# Side-chain replacements in a minibinder for a bacterial CheW-like domain

The target was a bacterial protein containing a CheW-like domain. Its site was a largely hydrophobic patch of strands and loops with charged residues at the rim, and the binder was a 70-residue miniprotein. All structures and binding outcomes described here were predicted from models of the complex, not measured.

Target sequence: MKPEGASNSKPRKARRTEQLILFNVGAHRFAIAANAVHEIRSTDSLAGASAALAQTELPHVQHMIHRGKRTYFVVHGGDHFQLPAARPTLVLVLRDSRVAVLVDAIDRMATISRLYALPRAFSGDERQWYRGLALIEDRVVPVVNPSGFLSDKDVQRLDEYAAIAAEHITPVEGSIPV

Starting binder: MKFFISPFPGWRLAVVFIRYPGDEEPEVEAIDPDNEEGRKELEELIEAVKEAGDEENLEILEEFWKRNFE

Predicted complex (target, then binder):
């Protein structure tokens, strides 16, 4: 007889859930934490708001946009994930970030209770691109690392290019970025 | 035994979740076609998926094979 019931209970496994936005790039499905996305906009709605970044060493980042007080470096999702079939229509403006990502479409929201680690076959830069893997509707979906698009060094370098481009533009009162 | 298989973006890897009977959680593997062990693993997976009659995953694996070896 096991008299183990009184004080021998294991802590219950924490069952935290996470909301994800499912999106597509080049006919592949990805996910990103919903709380990592500040805003979703059509690329058409930003056509007049972008500024080119000349001669950067980061060819997947050739534009920036201004949204309120912040500037965002536009990362082409197709170039980042190496998916030449990508046809971007939307921009994901990331929360607490200097990154806005071009993606093909938003599918829907999903909830997961488990994020799986990347197997060892994932190597190099891929390990920075993803937080892990999710099983959604019986399909494996990579969950993107919002911090994996640009390093801090990349952002610093891009800020230098942006500062040079802005030197011949005189700010007006009330439009000075913070 | 249930399989959940996706070609990883760019068709570089096949990511496989395998849920064995009686297990609550799946095992996760990835097949890299660029090494000899990966090719053998893919051949074995294709046969296992055929034996299970899993037509949807078989189509995924056959496309993955075509893109990497044909």
């Amino acid at each position: 007889m096991k008299p183990e019931g009184a004080s021998n209970s294991k802590p219950r496994k924490a069952r935290r859930t996470e909301q994800l936005i499912l999106f597509n790039v080049g006919a592949h499905r990805f996910a990103i934490a919903a709380n990592a996305v500040h805003e979703i906009r059509s690329t058409d709605s930003l056509a007049g708001a972008s500024a080119a970044l000349a001669q950067t060493e980061l060819p997947h980042v050739q534009h920036m946009i201004h949204r309120g007080k912040r500037t965002y470096f536009v990362v082409h999702g197709g170039d980042h994930f190496q998916l030449p079939a990508a046809r971007p229509t939307l921009v994901l403006v990331l929360r607490d970030s200097r990154v806005a990502v071009l993606v093909d479409a938003i599918d829907r929201m999903a909830t997961i209770s488990r994020l799986y680690a990347l197997p060892r076959a994932f190597s190099g830069d891929e390990r920075q691109w993803y937080r892990g893997l999710a099983l959604i509707e019986d399909r494996v979906v990579p969950v993107v690392n919002p911090s994996g698009f640009l390093s801090d060094k990349d952002v610093q370098r891009l800020d230098e290019y942006a500062a040079i481009a802005a030197e011949h533009i005189t700010p007006v009162e009330g439009s000075i970025p913070v | 035994m249930k399989f959940f298989i996706s070609p990883f973006p760019g068709w570089r890897l096949a990511v496989v979740f395998i849920r064995y009977p009686g297990d609550e959680e799946p095992e996760v593997e990835a097949i890299d076609p660029d090494n000899e062990e990966g090719r053998k693993e893919l051949e074995e997976l294709i046969e296992a998926v055929k034996e299970a009659g899993d037509e949807e995953n078989l189509e995924i694996l056959e496309e993955f094979w075509k893109r990497n070896f044909e």

At the start, three binder strands and their loops covered the site. The binder's Phe4, Val15 and Phe17 lay over a surface formed by target Tyr116, Phe122, Leu133, Leu135 and Val140, while its Phe8 and Pro9 reached toward target Tyr130, Pro142 and His28. Binder Arg12 and Glu25 formed salt bridges with target Glu126 and Arg114, respectively.

Each step introduced one or two replacements into the parent, meaning the best design up to that point, and was judged against it. Only improvements were carried forward.

## The first helix and the Tyr116 side of the site

In step 1, E43R left predicted binding essentially unchanged. Neither glutamate nor arginine at this position in the binder's first helix made a lasting contact with the target, which probably explains why reversing the charge mattered so little.

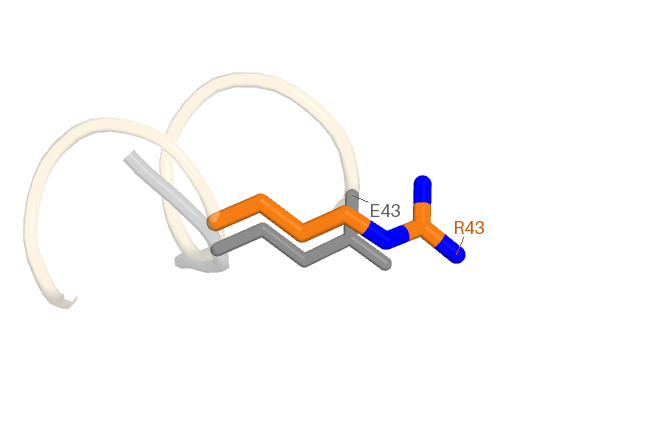
E43R, with no target residue near enough to draw; close-ups show the old side chain in gray, the new one in orange and target residues in blue. The close-ups each come from a single predicted structure, whose polar contacts are dashed; the text counts only contacts that most of the models share.

Step 2 introduced E29F, which was predicted to stabilize the complex and became part of the parent. Both side chains only grazed target Pro119 from the third strand, and binder Glu25 and Val28 lost their hydrogen bond and packing, respectively, with target Tyr116. These contacts did not explain the gain. Phenylalanine favors strands more than glutamate does, so it may have supported the binder's own fold.

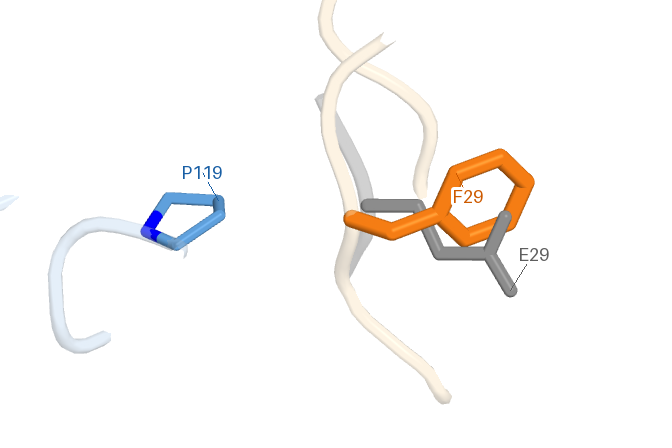
E29F beside target Pro119.

P26K, in step 3, gave a poorer predicted binder. The loop proline had rested against target Tyr116, and the lysine kept that contact while also reaching Leu135. The longer reach may have been outweighed by the loss of proline's rigidity, or by the cost of bringing a charge near a nonpolar surface.

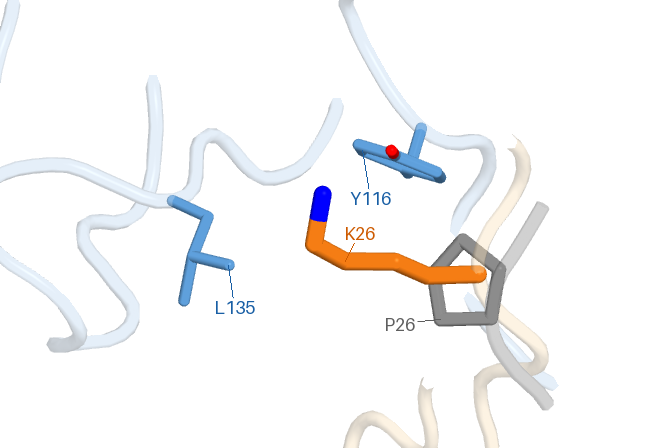
P26K with target Tyr116 and Leu135.

With V15P+E25K in step 4, the binder was far less likely to bind, by the model. In the second strand, proline retained valine's contact with target Val140 but not with Phe122. Lysine at loop position 25 gave up the salt bridge to target Arg114, and binder Phe8 slipped away from target Phe122 and Tyr130. Proline interrupts a strand's hydrogen bonding and lysine would repel arginine, so either replacement could have been responsible.

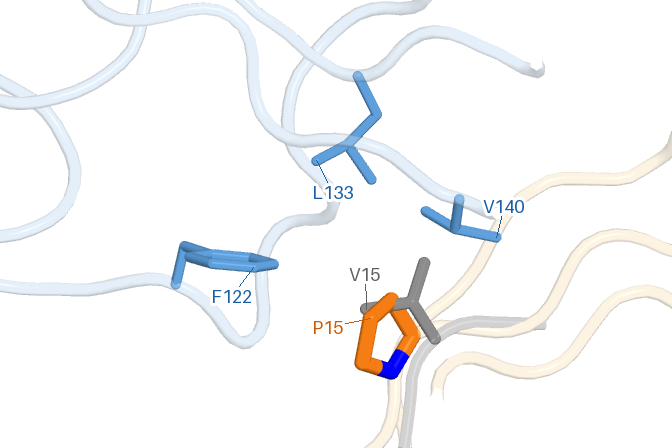
V15P with target Phe122, Leu133 and Val140.

Step 5 combined E25D+E41R and neither stabilized nor destabilized the predicted complex appreciably. The shorter aspartate still formed the salt bridge with target Arg114, and position 41, in the first helix, had no persistent target contact before or after. Either acidic side chain therefore appeared adequate at position 25.

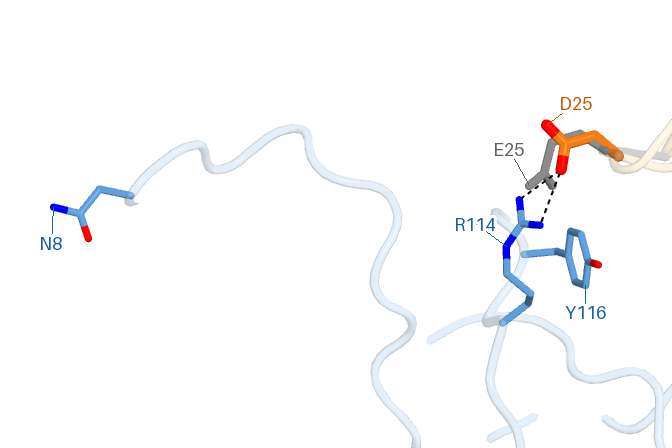
E25D with target Arg114, Tyr116 and Asn8.

## The Pro119–Phe122 segment and the loops around the site

A30D, in step 6, was predicted to destabilize the complex severely. The alanine in the binder's third strand had fitted against target Pro119, whereas the aspartate found no stable partner. A carboxylate is costly to remove from water and gains little from a proline ring, a plausible reason for the loss.

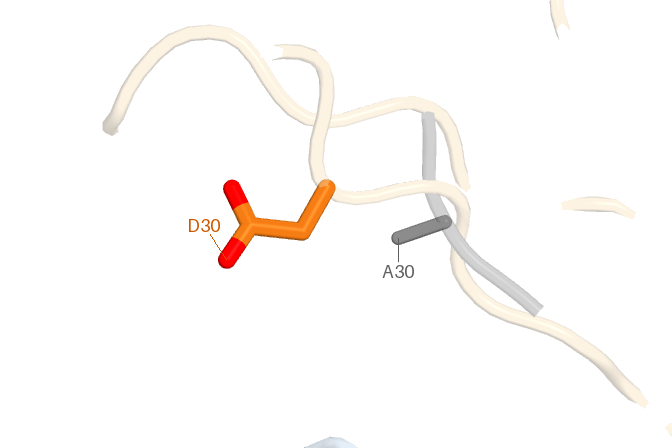
A30D, with the old binder superimposed on the new pose and no target residue near enough to draw.

In step 7, L13I made binding less likely in the model. The loop leucine had contacted both Ala121 and Phe122 of the target, but isoleucine reached only Phe122. The two side chains are similarly hydrophobic and equal in size, so shape was the likely difference: isoleucine branches closer to the backbone.

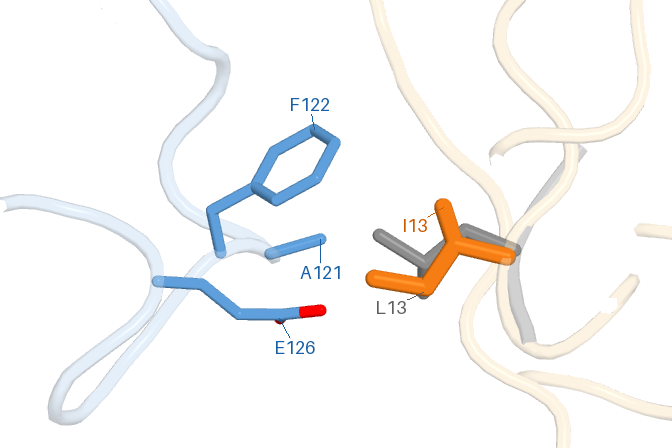
L13I with target Ala121, Phe122 and Glu126.

Step 8, G10V, yielded a poorer predicted binder. The loop glycine had made a backbone hydrogen bond to target His28, while valine merely brushed Phe81, Gln82 and Leu83. Binder Ser6 also lost its hydrogen bond to the backbone of target Val140, and binder Pro9 left target Phe30, although contacts with Tyr116 returned. The turn may have relied on a backbone geometry that suits glycine but strains valine.

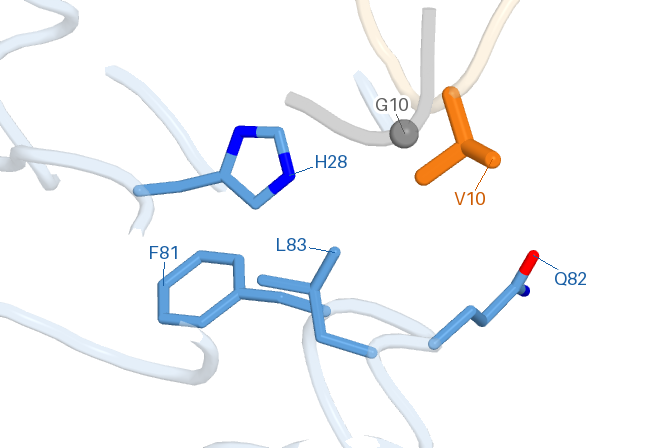
G10V with target His28, Phe81, Gln82 and Leu83.

D32I, in step 9, left the design much less likely to bind, by the model. The aspartate, in the loop after the third strand, had only marginal contact with target Ala121, yet the variant could not be placed reliably on the target. That contact did not account for so large an effect. Aspartate often shapes turns by hydrogen bonding to nearby backbone, a role isoleucine could not have filled.

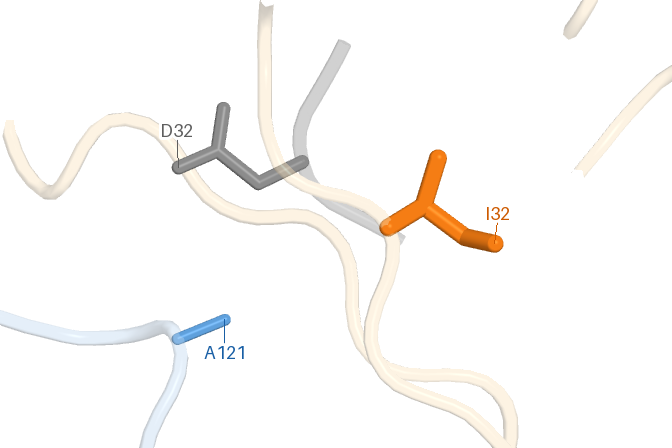
D32I near target Ala121, with the variant superimposed on the earlier design's pose.

In step 10, R12N+N57Y produced a far poorer predicted binder. In the parent, loop residue Arg12 paired with target Glu126, and Asn57 in the second helix lightly touched target Arg139. The variant had no dependable binding arrangement from which to read new contacts. Loss of the charge pair and the added bulk of tyrosine were both possible causes.

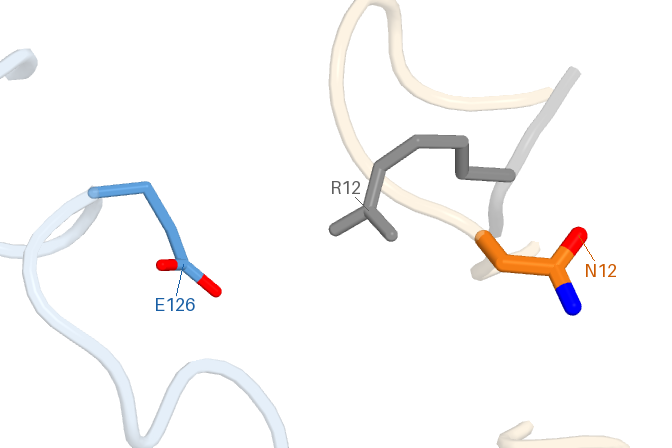
R12N and target Glu126.

Step 11 paired R12N+A30W and was predicted to destabilize the complex. Asparagine did not replace arginine's salt bridge with target Glu126. Tryptophan extended the contact at position 30 from target Pro119 to Arg120 and Ala121, but the binder shifted. Its Trp11 met target Phe122 and Glu126, while its Val15 left Phe122 and its Ser6 lost the bond to target Val140. The large ring may have displaced the binder, although the two replacements could not be separated.

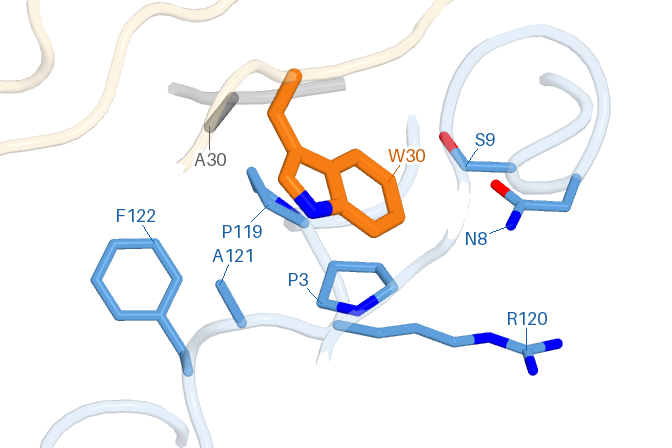
A30W with nearby target residues, including Pro119, Arg120, Ala121 and Phe122.

## The first strand and the binder's loops

S6L, in step 12, gave a better predicted binder and was adopted into the parent. Serine in the first strand had touched target Val140 and hydrogen bonded to its backbone. Leucine gave up that bond but lay against both Val140 and Pro142. Binder Glu25 and Val28 regained their contacts with target Tyr116, while binder Val15 lost Val140. Covering more nonpolar surface appeared to be worth more here than the hydrogen bond.

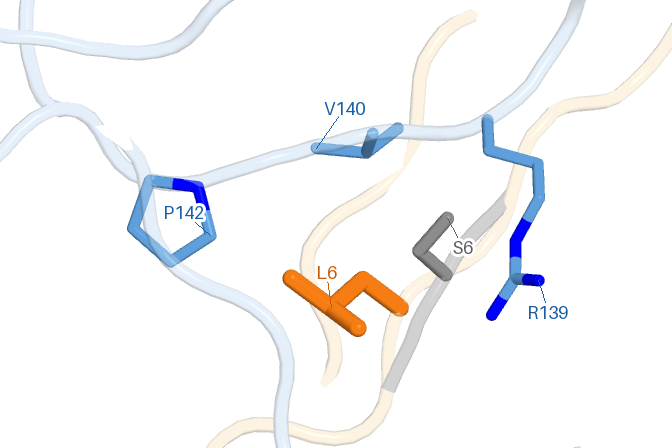
S6L with target Arg139, Val140 and Pro142.

In step 13, L6M+P7V was predicted to destabilize the complex. Methionine met the same target residues as leucine, Val140 and Pro142, and valine, like proline before it, only skimmed target His28. The contacts thus offered no explanation. Both replacements added flexibility to the first strand, which may have carried a cost.

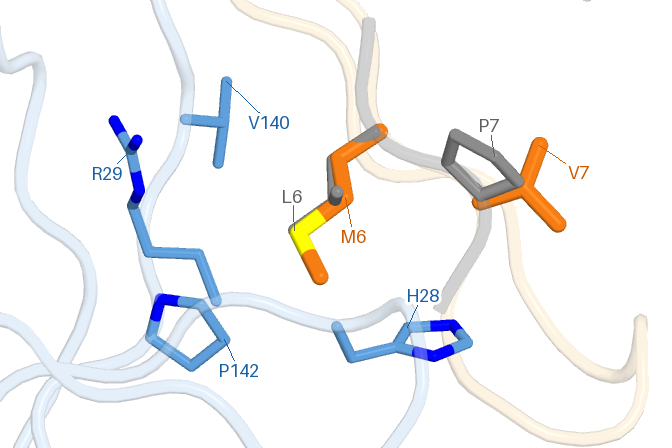
L6M+P7V with target His28, Arg29, Val140 and Pro142.

Step 14, M1P, made the design neither more nor less likely to bind, by the model. The binder's first residue had no sustained contact with the target in either form, consistent with a terminus that contributed little.

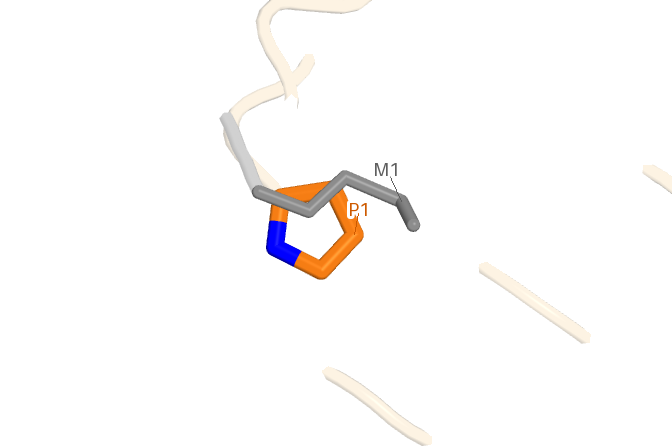
M1P, with no target residue near enough to draw.

F8I, in step 15, gave a predicted binder about equal to the parent. The smaller loop side chain kept target Phe122 and Tyr130 but lost Pro142, and binder Arg12 lost its salt bridge with target Glu126. Meanwhile, binder Trp11 gained target Glu126 and Trp129, and binder Val15 gained Leu133, perhaps in compensation. Neither the aromatic ring nor that salt bridge seemed indispensable.

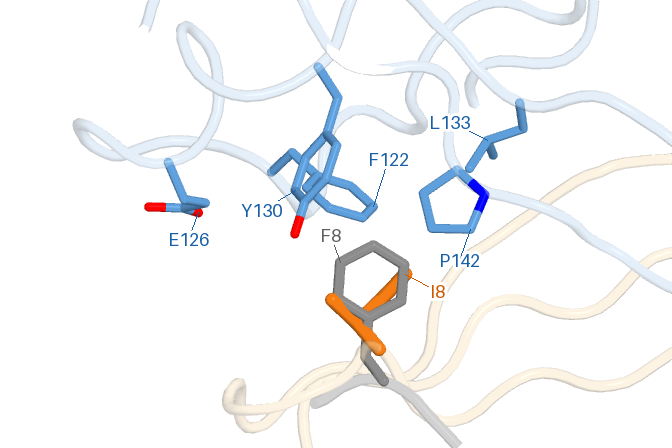
F8I with target Phe122, Glu126, Tyr130, Leu133 and Pro142.

Step 16 introduced P26M+A30F, and the predicted complex was strongly destabilized. The parent's Pro26 and Ala30 had sat against target Tyr116 and Pro119, respectively, but the model found no convincing placement for the variant. Loosening the loop and crowding the third strand were both plausible causes, in line with earlier replacements at these positions.

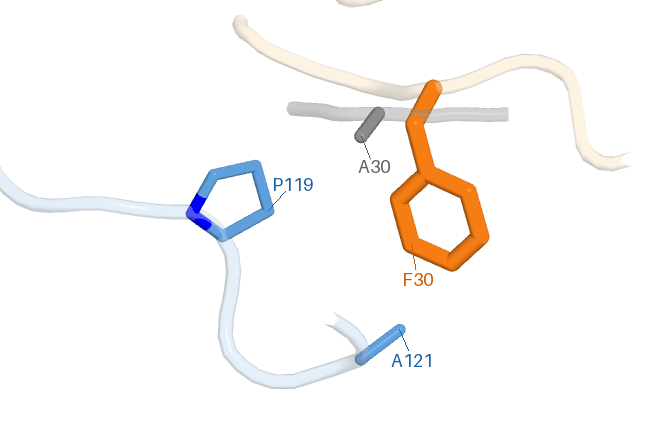
A30F with target Pro119 and Ala121.

E24D, in step 17, had no clear effect on predicted binding. This loop position kept its negative charge and engaged the target steadily in neither form. Binder Phe8 picked up a contact with target Leu133, without evident benefit.

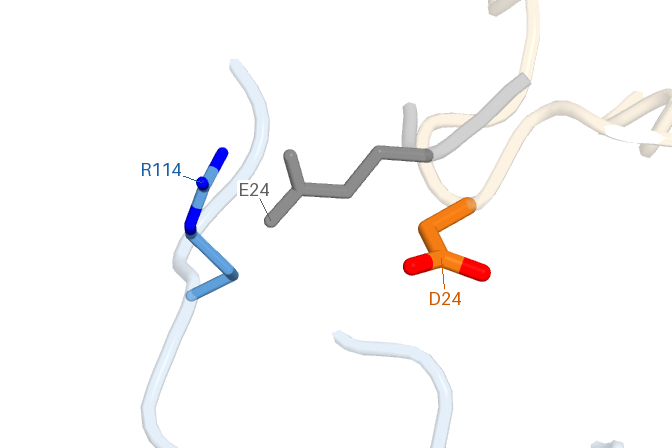
E24D near target Arg114.

In step 18, F8M+E36P was predicted to stabilize the complex, and both replacements were kept. Methionine preserved phenylalanine's contacts with target Phe122, Tyr130 and Pro142, and binder Val15 gained target Leu133. Loop position 36 had no regular target contact before or after. A pliable methionine may have fitted the hydrophobic patch better, or proline may have stiffened the binder, but neither was tested alone.

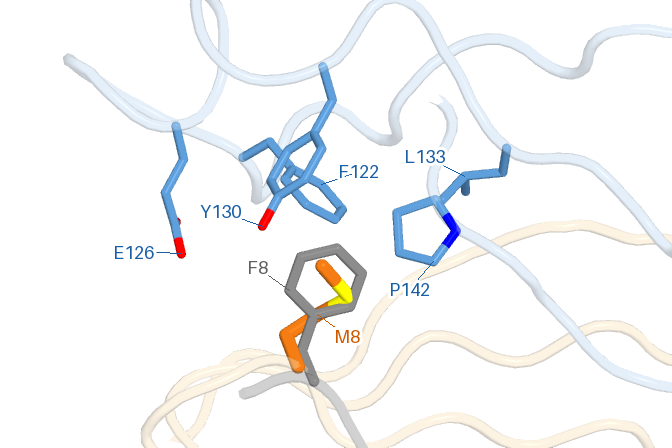
F8M with target Phe122, Glu126, Tyr130, Leu133 and Pro142.

## The resulting complex

The best design overall carried S6L+F8M+E29F+E36P. It was a far better predicted binder than the starting design, and its interface was modeled with confidence. Alongside the hydrophobic contacts, binder Arg12 bonded to target Glu126 and the backbone of Ala121, and binder Glu56 formed a salt bridge with target Arg139.

Final binder: MKFFILPMPGWRLAVVFIRYPGDEEPEVFAIDPDNPEGRKELEELIEAVKEAGDEENLEILEEFWKRNFE

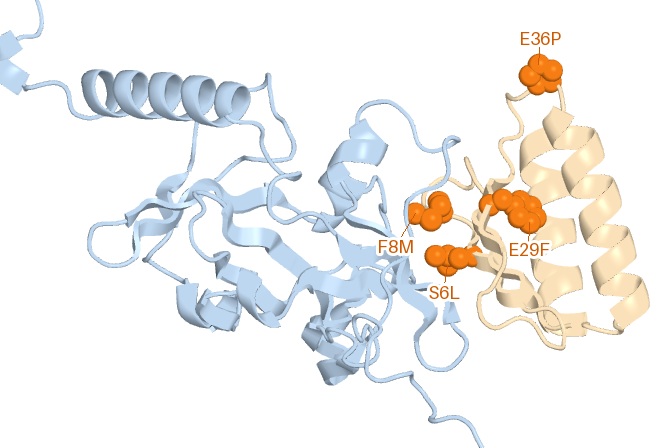
The whole final complex, with the target in pale blue, the binder in pale orange and side chains that differ from the start as orange spheres.

## What the target wanted from a binder

The predictions favored well-fitted nonpolar side chains across the center of the site. These included binder Leu6 over target Val140 and Pro142, Leu13 against Ala121 and Phe122, and a hydrophobic residue at position 8 against Phe122 and Tyr130, where methionine, phenylalanine and isoleucine were all accommodated. Binder Val15 completed this surface together with Phe4, Pro9 and Phe17, the last three never having been varied.

At the rim, the models favored a small alanine at binder position 30 against target Pro119 and proline at 26 against Tyr116. They accepted either acid at 25 opposite target Arg114. Arginine at 12 complemented target Glu126, although its contribution was not isolated. Binder Gly10, Phe29 and Asp32 mattered despite little side-chain contact, possibly by supporting the fold.

The predictions argued against aspartate at 30, lysine at 26, and valine or isoleucine in place of Gly10, Leu13 or Asp32. Large rings at 30, proline at 15 and lysine at 25 were also suspect, though tested only in combinations. Additional contacts did not by themselves make a better predicted binder.